Side-chain replacements in a minibinder designed against a probable molybdenum cofactor guanylyltransferase

The target is a probable molybdenum cofactor guanylyltransferase from Bacillaceae.

Target sequence: MSKKMTGIILAGGLSKRFGSPKAFAMHNGIPFYQYSIQALAPFCDKIIIVTRPELENRFHVDKQFVHIIHDTEQYIGQGPLAGIHAAMGKTNGEWYIVLPIDVPFVKSWVFEELKKSITQNKEAIVPLVNGKAQPLIAIYNYSIKGKIEKQLENEKRSLHNLLEKIKVEYIVFQDWEPFQNINKVEDLK

Starting binder sequence: VLRIHLDPDDDDDEKFRKLVAFLAAYASRGGDKDAREFYKKMSNMPREDAIKAAKEYLRRFFR

Backbone model:
Amino acid sequence: MSKKMTGIILAGGLSKRFGSPKAFAMHNGIPFYQYSIQALAPFCDKIIIVTRPELENRFHVDKQFVHIIHDTEQYIGQGPLAGIHAAMGKTNGEWYIVLPIDVPFVKSWVFEELKKSITQNKEAIVPLVNGKAQPLIAIYNYSIKGKIEKQLENEKRSLHNLLEKIKVEYIVFQDWEPFQNINKVEDLK
Amino acid sequence: VLRIHLDPDDDDDEKFRKLVAFLAAYASRGGDKDAREFYKKMSNMPREDAIKAAKEYLRRFFR
């Protein structure tokens, strides 16, 4: 069995549509961040939640398994790449599973499928859903950290720009519904 | 499972060969409409035009 991975949950965004941060939005009585933890837990020996400092106290987690961090000061507010970079800088992982908190319907079976494609000659394993890459629901090798730094220094904050510069395995998924972002209460129906 | 491996060190010809193989498999499984339409168009192009079109098609992953 391959070594367990490090999970990265991206929880730094604000959601004005919910009237509160999405990480703590509820579905069936469970906050979104717990769905994210459940999706990653089977594959990880630790999980990093990247969030804003004012939200840290609101996460109720097993602190031996789940750690809360913030963006580094140098890259604060620079989006998902900054969050991934911060997590890679604070851990010793080789492979990282990334998941934002606004996709509570993404379950562990997605990552079970992606994990099958991990090999030494790949830097990322990324779903294709309806012809579109899903770079925030993906697996990355630690080797991309330096390339993230170059992009942040050049003010290119898009994961799409990163993917053009690394070795990527794209995996087609037929079912789009697990990948649905939840941006407002109506999306939960 | 259908997949495509893209390496930034591949030249345009290798990227084209990978895309053709991917789309051929995808079309045989039904695929999405956009992929099938592109595969059909590409089959009717001169090779150099098809290579340019393939590079543009790959950018659609990122919209």

All structures and binding outcomes described here come from computation rather than measurement.

(1) The first round makes the binder replacements H5F, Y26R and R63Q, which are predicted to impair binding greatly. In the binder's strand, His5 hydrogen-bonds to target Glu169 and the Val168 backbone; Phe5 trades these bonds for packing against Lys122 and Lys167 to Glu169. Tyr26, in the first helix, grazes target Val172 and Gln174, whereas Arg26 finds no lasting partner. At the C-terminus, Gln63 loses the backbone hydrogen bond from Arg63 to target Lys132. Binder Phe61 also leaves target Tyr170. No single cause can be assigned, and the starting design is kept.

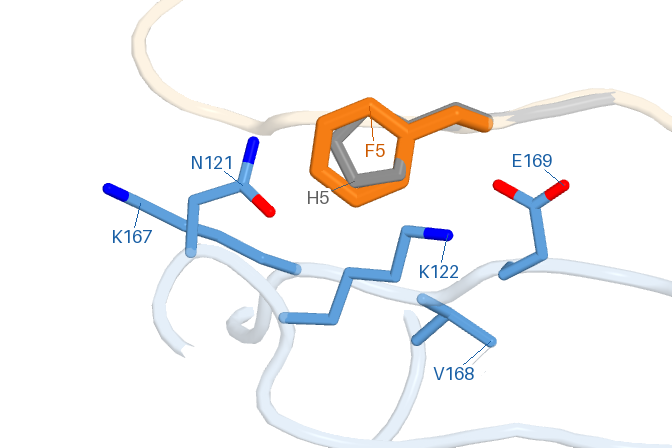
H5F beside target Lys122, Lys167, Val168 and Glu169, with the old side chain gray, the new one orange and target residues blue. Dashes in these pictures mark polar contacts in a single prediction; the text follows the consensus of the predictions, so the two can differ.

(2) With L6K, P8I and D32W, predicted binding is sharply reduced, and the binder cannot be placed reliably. Leu6 pairs its backbone with target Val168 and rests against Tyr170, while Pro8, in the following loop, lies along target Lys165 to Lys167. Loop residue Asp32 only brushes the target. A charge in place of leucine, or the loss of proline's rigidity, could unsettle this end of the strand. The variant is discarded.

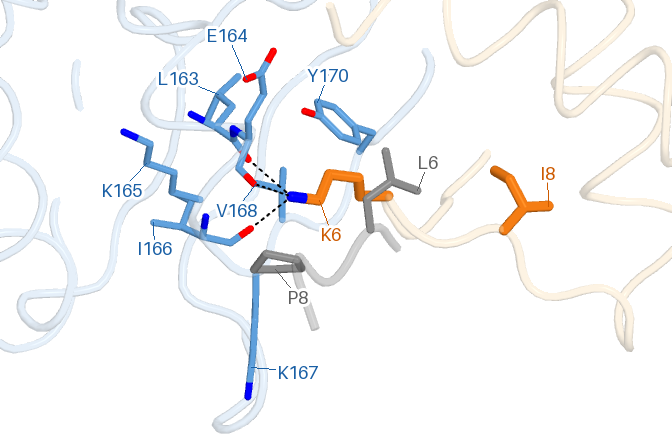
L6K and P8I with target residues Leu163 to Val168 and Tyr170.

(3) The combination of P46S, F61M and F62I is predicted to improve binding. Loop position 46 stays clear of the target. In the third helix, Met61 preserves the packing of Phe61 against target Leu128 and Tyr170 and its backbone hydrogen bond with Ala133. Ile62 retains contact with target His160, Leu163 and Tyr170, exchanging Ala133 for Glu164. Elsewhere, binder Tyr26 settles against Val172, and the Arg60 backbone bonds to Lys132. Slimmer hydrophobic side chains may seat the helix better than aromatic rings, though no replacement is tested alone. All three are carried forward into the best design so far.

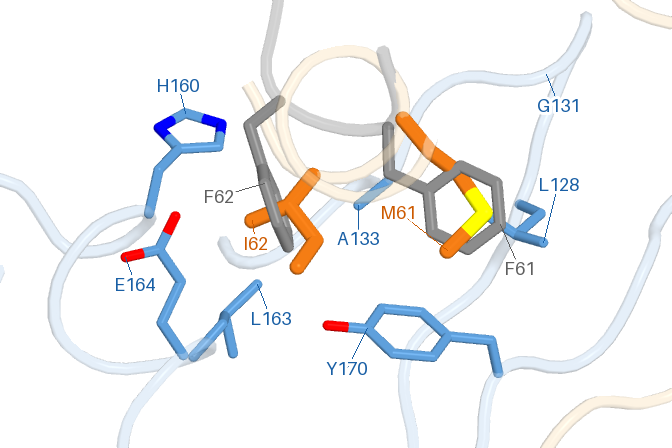
F61M and F62I among target Leu128, Ala133, His160, Leu163, Glu164 and Tyr170.

(4) R3K, F22W, R60Q and R63I together reduce predicted binding severely. In the strand, Lys3 keeps the hydrogen bond of Arg3 to target Ser117 but loses its salt bridge to Glu169. In the first helix, Trp22 adds target Leu128 to the Val172 contact of Phe22. Gln60 retains the backbone bond to target Lys132, while Ile63 loses the one Arg63 now makes to His160. Binder Tyr26 parts from Val172 and Met61 from Tyr170, so the larger tryptophan may be crowding its neighbors. None of this is kept.

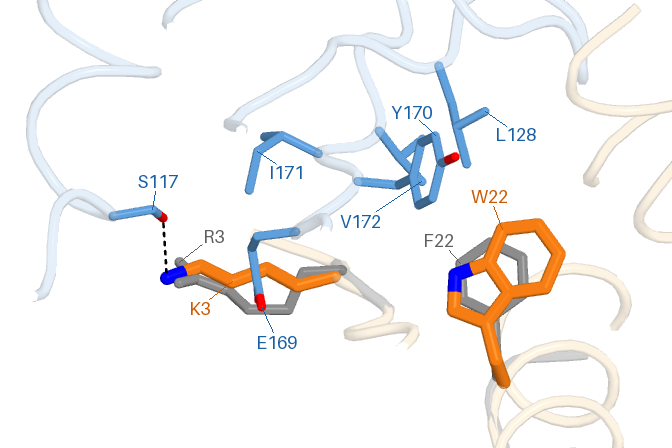
R3K and F22W near target Ser117, Leu128 and Glu169 to Val172.

(5) R3N, I4V, F22L and Y26F are predicted to impair binding heavily, leaving no dependable model of the complex. Each shortens or trims an interface side chain. Binder Arg3 reaches target Ser117 and Glu169, Ile4 lies against Tyr170, and Phe22 and Tyr26 cover Val172. Phenylalanine also lacks the hydroxyl with which Tyr26 can bond to the target's Gly131 backbone. The losses may be cumulative, and the round 3 design stands.

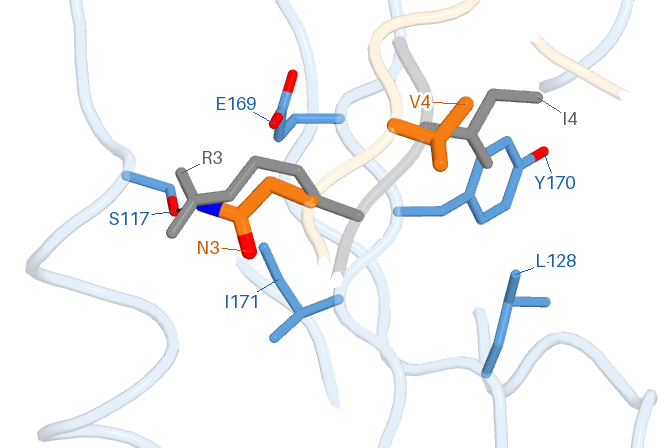
R3N and I4V with target Ser117, Leu128, Glu169, Tyr170 and Ile171.

(6) After R3H, F16L and K41R, predicted binding is essentially unchanged. Helix positions 16 and 41 do not engage the target. His3 gives up the bond to target Ser117 and replaces the Glu169 salt bridge with a hydrogen bond, while still lying against Glu169 and Ile171. Binder Ile62 loses its backbone bond to His160. The salt bridge therefore seems dispensable when another polar link remains. The variant is not adopted.

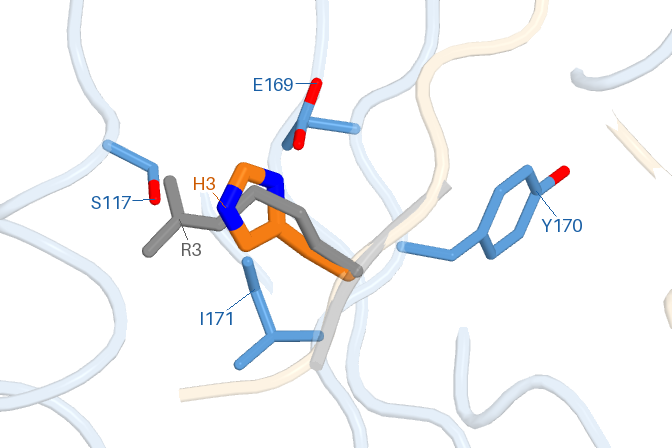
R3H beside target Ser117, Glu169, Tyr170 and Ile171.

(7) Predicted binding falls steeply with P8N, Y26W, R59K and R60L, and the binder's position becomes uncertain. The round removes the proline that lies along target Lys165 to Lys167 and enlarges the ring next to Gly131 and Val172. In the third helix, it also alters Arg59, which forms a salt bridge with target Glu164, and Arg60, whose backbone bonds to Lys132. Without a reliable structure these effects cannot be separated, and the replacements are dropped.

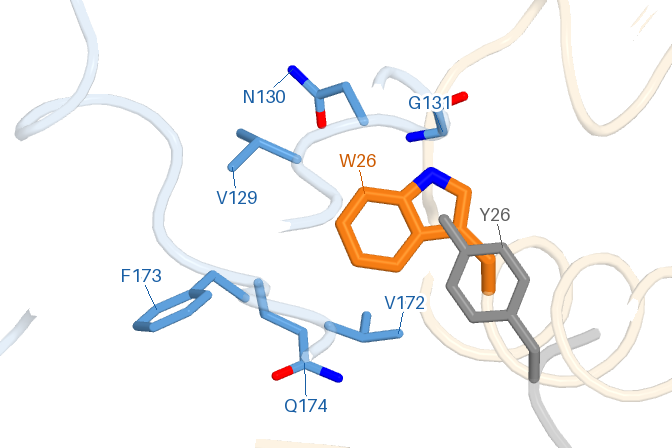
Y26W near target residues Val129 to Gly131 and Val172 to Gln174.

(8) D9T, R60V and R63Y are predicted to impair binding. Loop position 9 has no stable partner before or after. Val60 and Tyr63 preserve the backbone bonds to target Lys132 and His160, and the tyrosine adds packing against Lys132. However, binder Tyr26 leaves Val172, and Asp32 loses its hydrogen bond to the Gly131 backbone. These more distant losses may matter, as the local contacts do not explain the decline. The best design so far is unaltered.

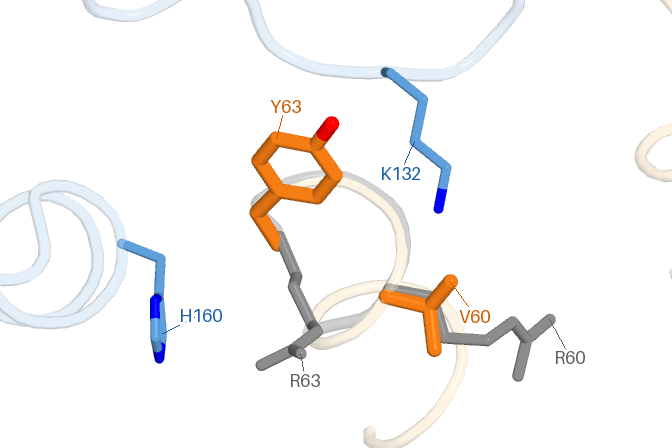
R60V and R63Y with target Lys132 and His160.

(9) L2V, L6I, D7E and D32Y bring a large reduction in predicted binding, with no trustworthy placement of the binder. Leu2 and Leu6 pair with target Val172 and Val168 at opposite ends of the strand, and Asp7 lies against Lys167. Asp32 touches target Asn130 and bonds to Gly131. As in round 2, Leu6 is lost and position 32 becomes aromatic, so either may be responsible. The set is rejected.

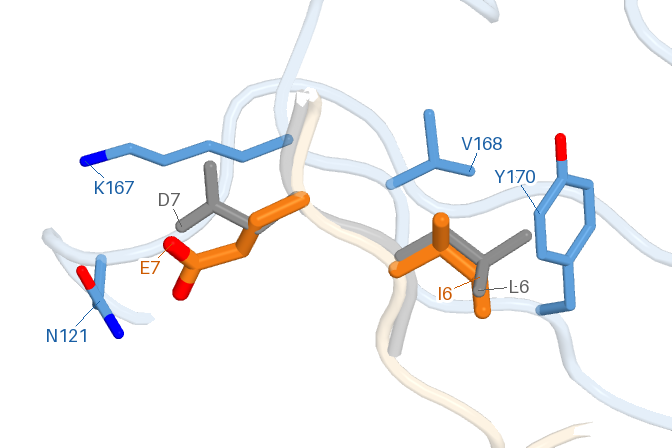
L6I and D7E beside target Asn121, Lys167, Val168 and Tyr170.

(10) When R3H, H5F, Y26R and R63Q are combined, predicted binding is reduced. His3 hydrogen-bonds to target Glu169 but no longer reaches Ser117 or Ile171, and Phe5 again trades hydrogen bonds for packing. Gln63 bonds to target Glu164 in place of His160. Arg26 abandons both Gly131 and Val172, and binder Asp32 also releases Gly131. A flexible, charged side chain is plausibly a poor substitute for a ring resting on valine. The round 3 design remains in place.

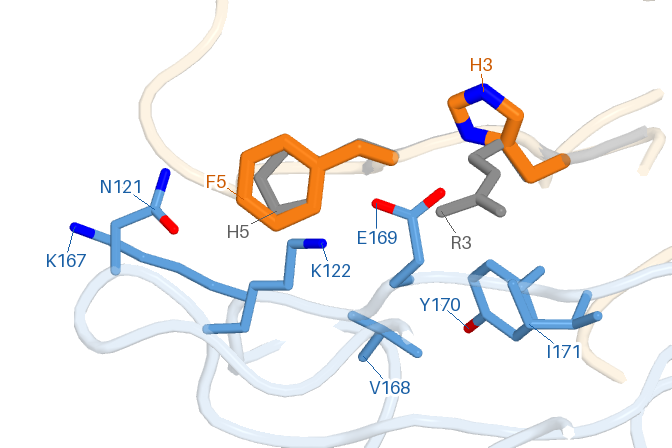
H5F and R3H with target Asn121, Lys122 and Lys167 to Ile171.

(11) The replacements L2G, I4L, P8H and Y26K are predicted to weaken binding drastically, and no convincing complex emerges. Glycine removes the side chain that meets target Val172 and favors strands poorly, while leucine changes the branching next to Tyr170. Binder Pro8 and Tyr26 are also lost again. Several supports of the strand pairing may fail together, and nothing is carried forward.

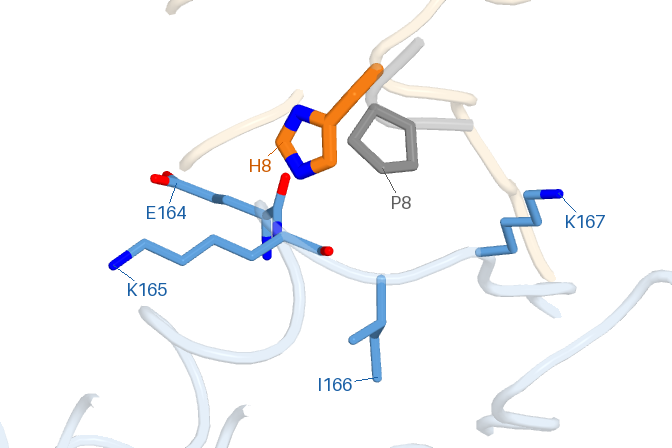
P8H, with the variant laid onto the earlier design's pose, beside target Glu164 to Lys167.

(12) With K33E, E37K, M61I and R63Q, predicted binding is much reduced. The charge reversals lie in the second helix, out of steady contact with the target. Ile61 keeps target Leu128 and the Ala133 backbone bond but touches Gly131 instead of Tyr170. Gln63 loses the bond to His160. Binder Tyr26, Asp32 and Arg60 lose contacts with Val172, Gly131 and Lys132, respectively. A side chain branched near the backbone may fit position 61 less well than the longer methionine or phenylalanine. The variant is set aside.

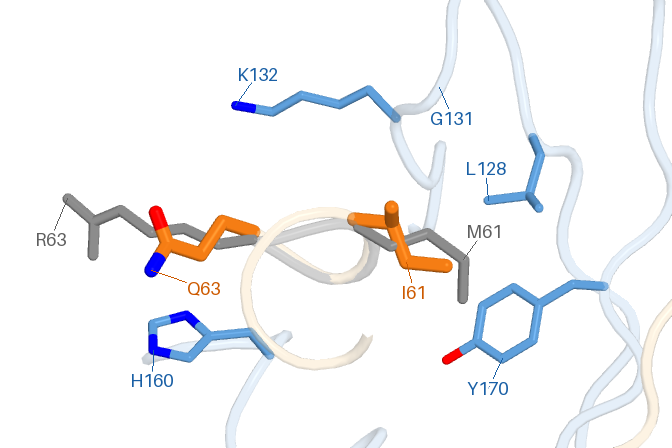
M61I and R63Q among target Leu128, Gly131, Lys132, His160 and Tyr170.

(13) V1N, P8L and I62L are predicted to impair binding markedly, and the model yields no reliable binding mode. Binder Val1 only skims the target, whereas Ile62 nestles among His160, Leu163, Glu164 and Tyr170. Leucine might fit there differently, but position 62 has already accommodated phenylalanine. Suspicion falls more on Pro8, since every variant lacking it has lost a definite placement. The best design so far is retained.

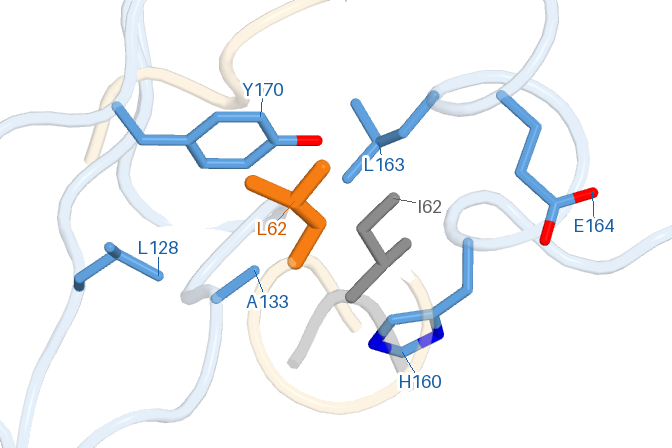
I62L, with the variant laid onto the earlier design's pose, near target His160, Leu163, Glu164 and Tyr170.

(14) With L2V, H5F, G30L and R63Q, predicted binding is improved. Val2 preserves the backbone pairing and packing with target Val172, and Phe5 spreads over Lys122 and Lys167 to Glu169. In the first helix, Gly30 has no regular target contact, but Leu30 lies against Val172 and Gln174 and bonds to Gln174 through its backbone. This added coverage may outweigh the bonds lost from binder position 63 to His160 and from Asp32 to Gly131, although G30L is not isolated. H5F and R63Q also appear in rounds 1 and 10, which points to Y26R as a likely liability there. All four replacements enter the best design so far.

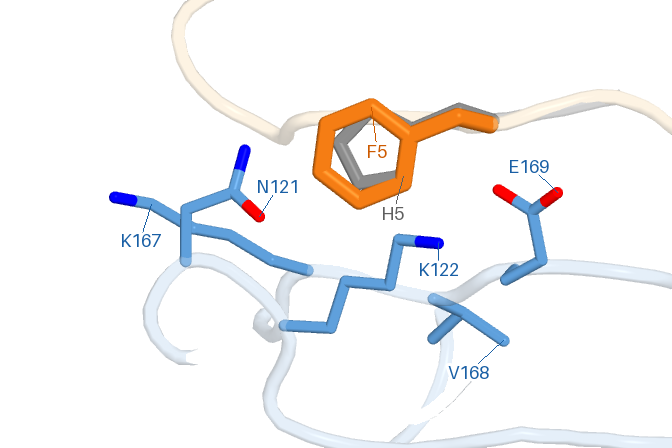
H5F with target Asn121, Lys122, Lys167, Val168 and Glu169.

(15) R3H, K52A and R59H leave predicted binding about the same. As in round 6, His3 loses target Ser117 but hydrogen-bonds to Glu169 and stays against Ile171. In the third helix, position 52 is out of contact, and His59 bonds to target Glu164, which Arg59 only grazes in this design. The polar gains and losses may balance, and the replacements are not retained.

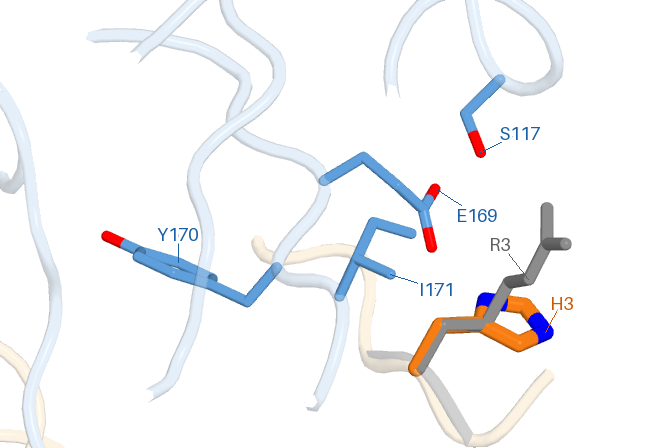
R3H next to target Ser117, Glu169, Tyr170 and Ile171.

The best design overall is that of round 14. It carries L2V, H5F, G30L, P46S, F61M, F62I and R63Q, and is predicted to bind better than the starting design, with a confidently modelled interface.

Final binder sequence: VVRIFLDPDDDDDEKFRKLVAFLAAYASRLGDKDAREFYKKMSNMSREDAIKAAKEYLRRMIQ

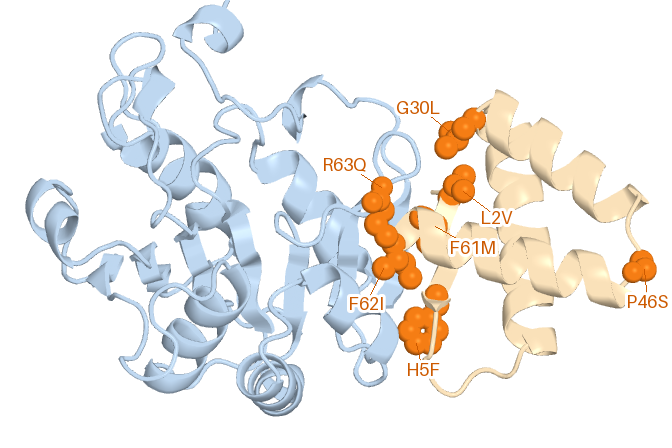
The final complex, with the target pale blue, the binder pale orange and the side chains that differ from the start shown as orange spheres.

The predictions favor a binder strand whose backbone pairs with target Val168, Tyr170 and Val172, using valine or leucine at position 2, isoleucine at 4 and leucine at 6, with proline at 8 in the adjoining loop. Position 3 accepts arginine or histidine facing target Glu169, and position 5 accommodates phenylalanine or histidine. Binder Phe22, Tyr26 and Leu30 provide hydrophobic cover for target Val172, while Met61 and Ile62 fill the surface around Leu128, Leu163 and Tyr170. The predictions disfavor variants that replace Pro8, Leu6 or Tyr26, put an aromatic residue at 32, or draw position 61 away from Tyr170, although each of these changes was tested only alongside others.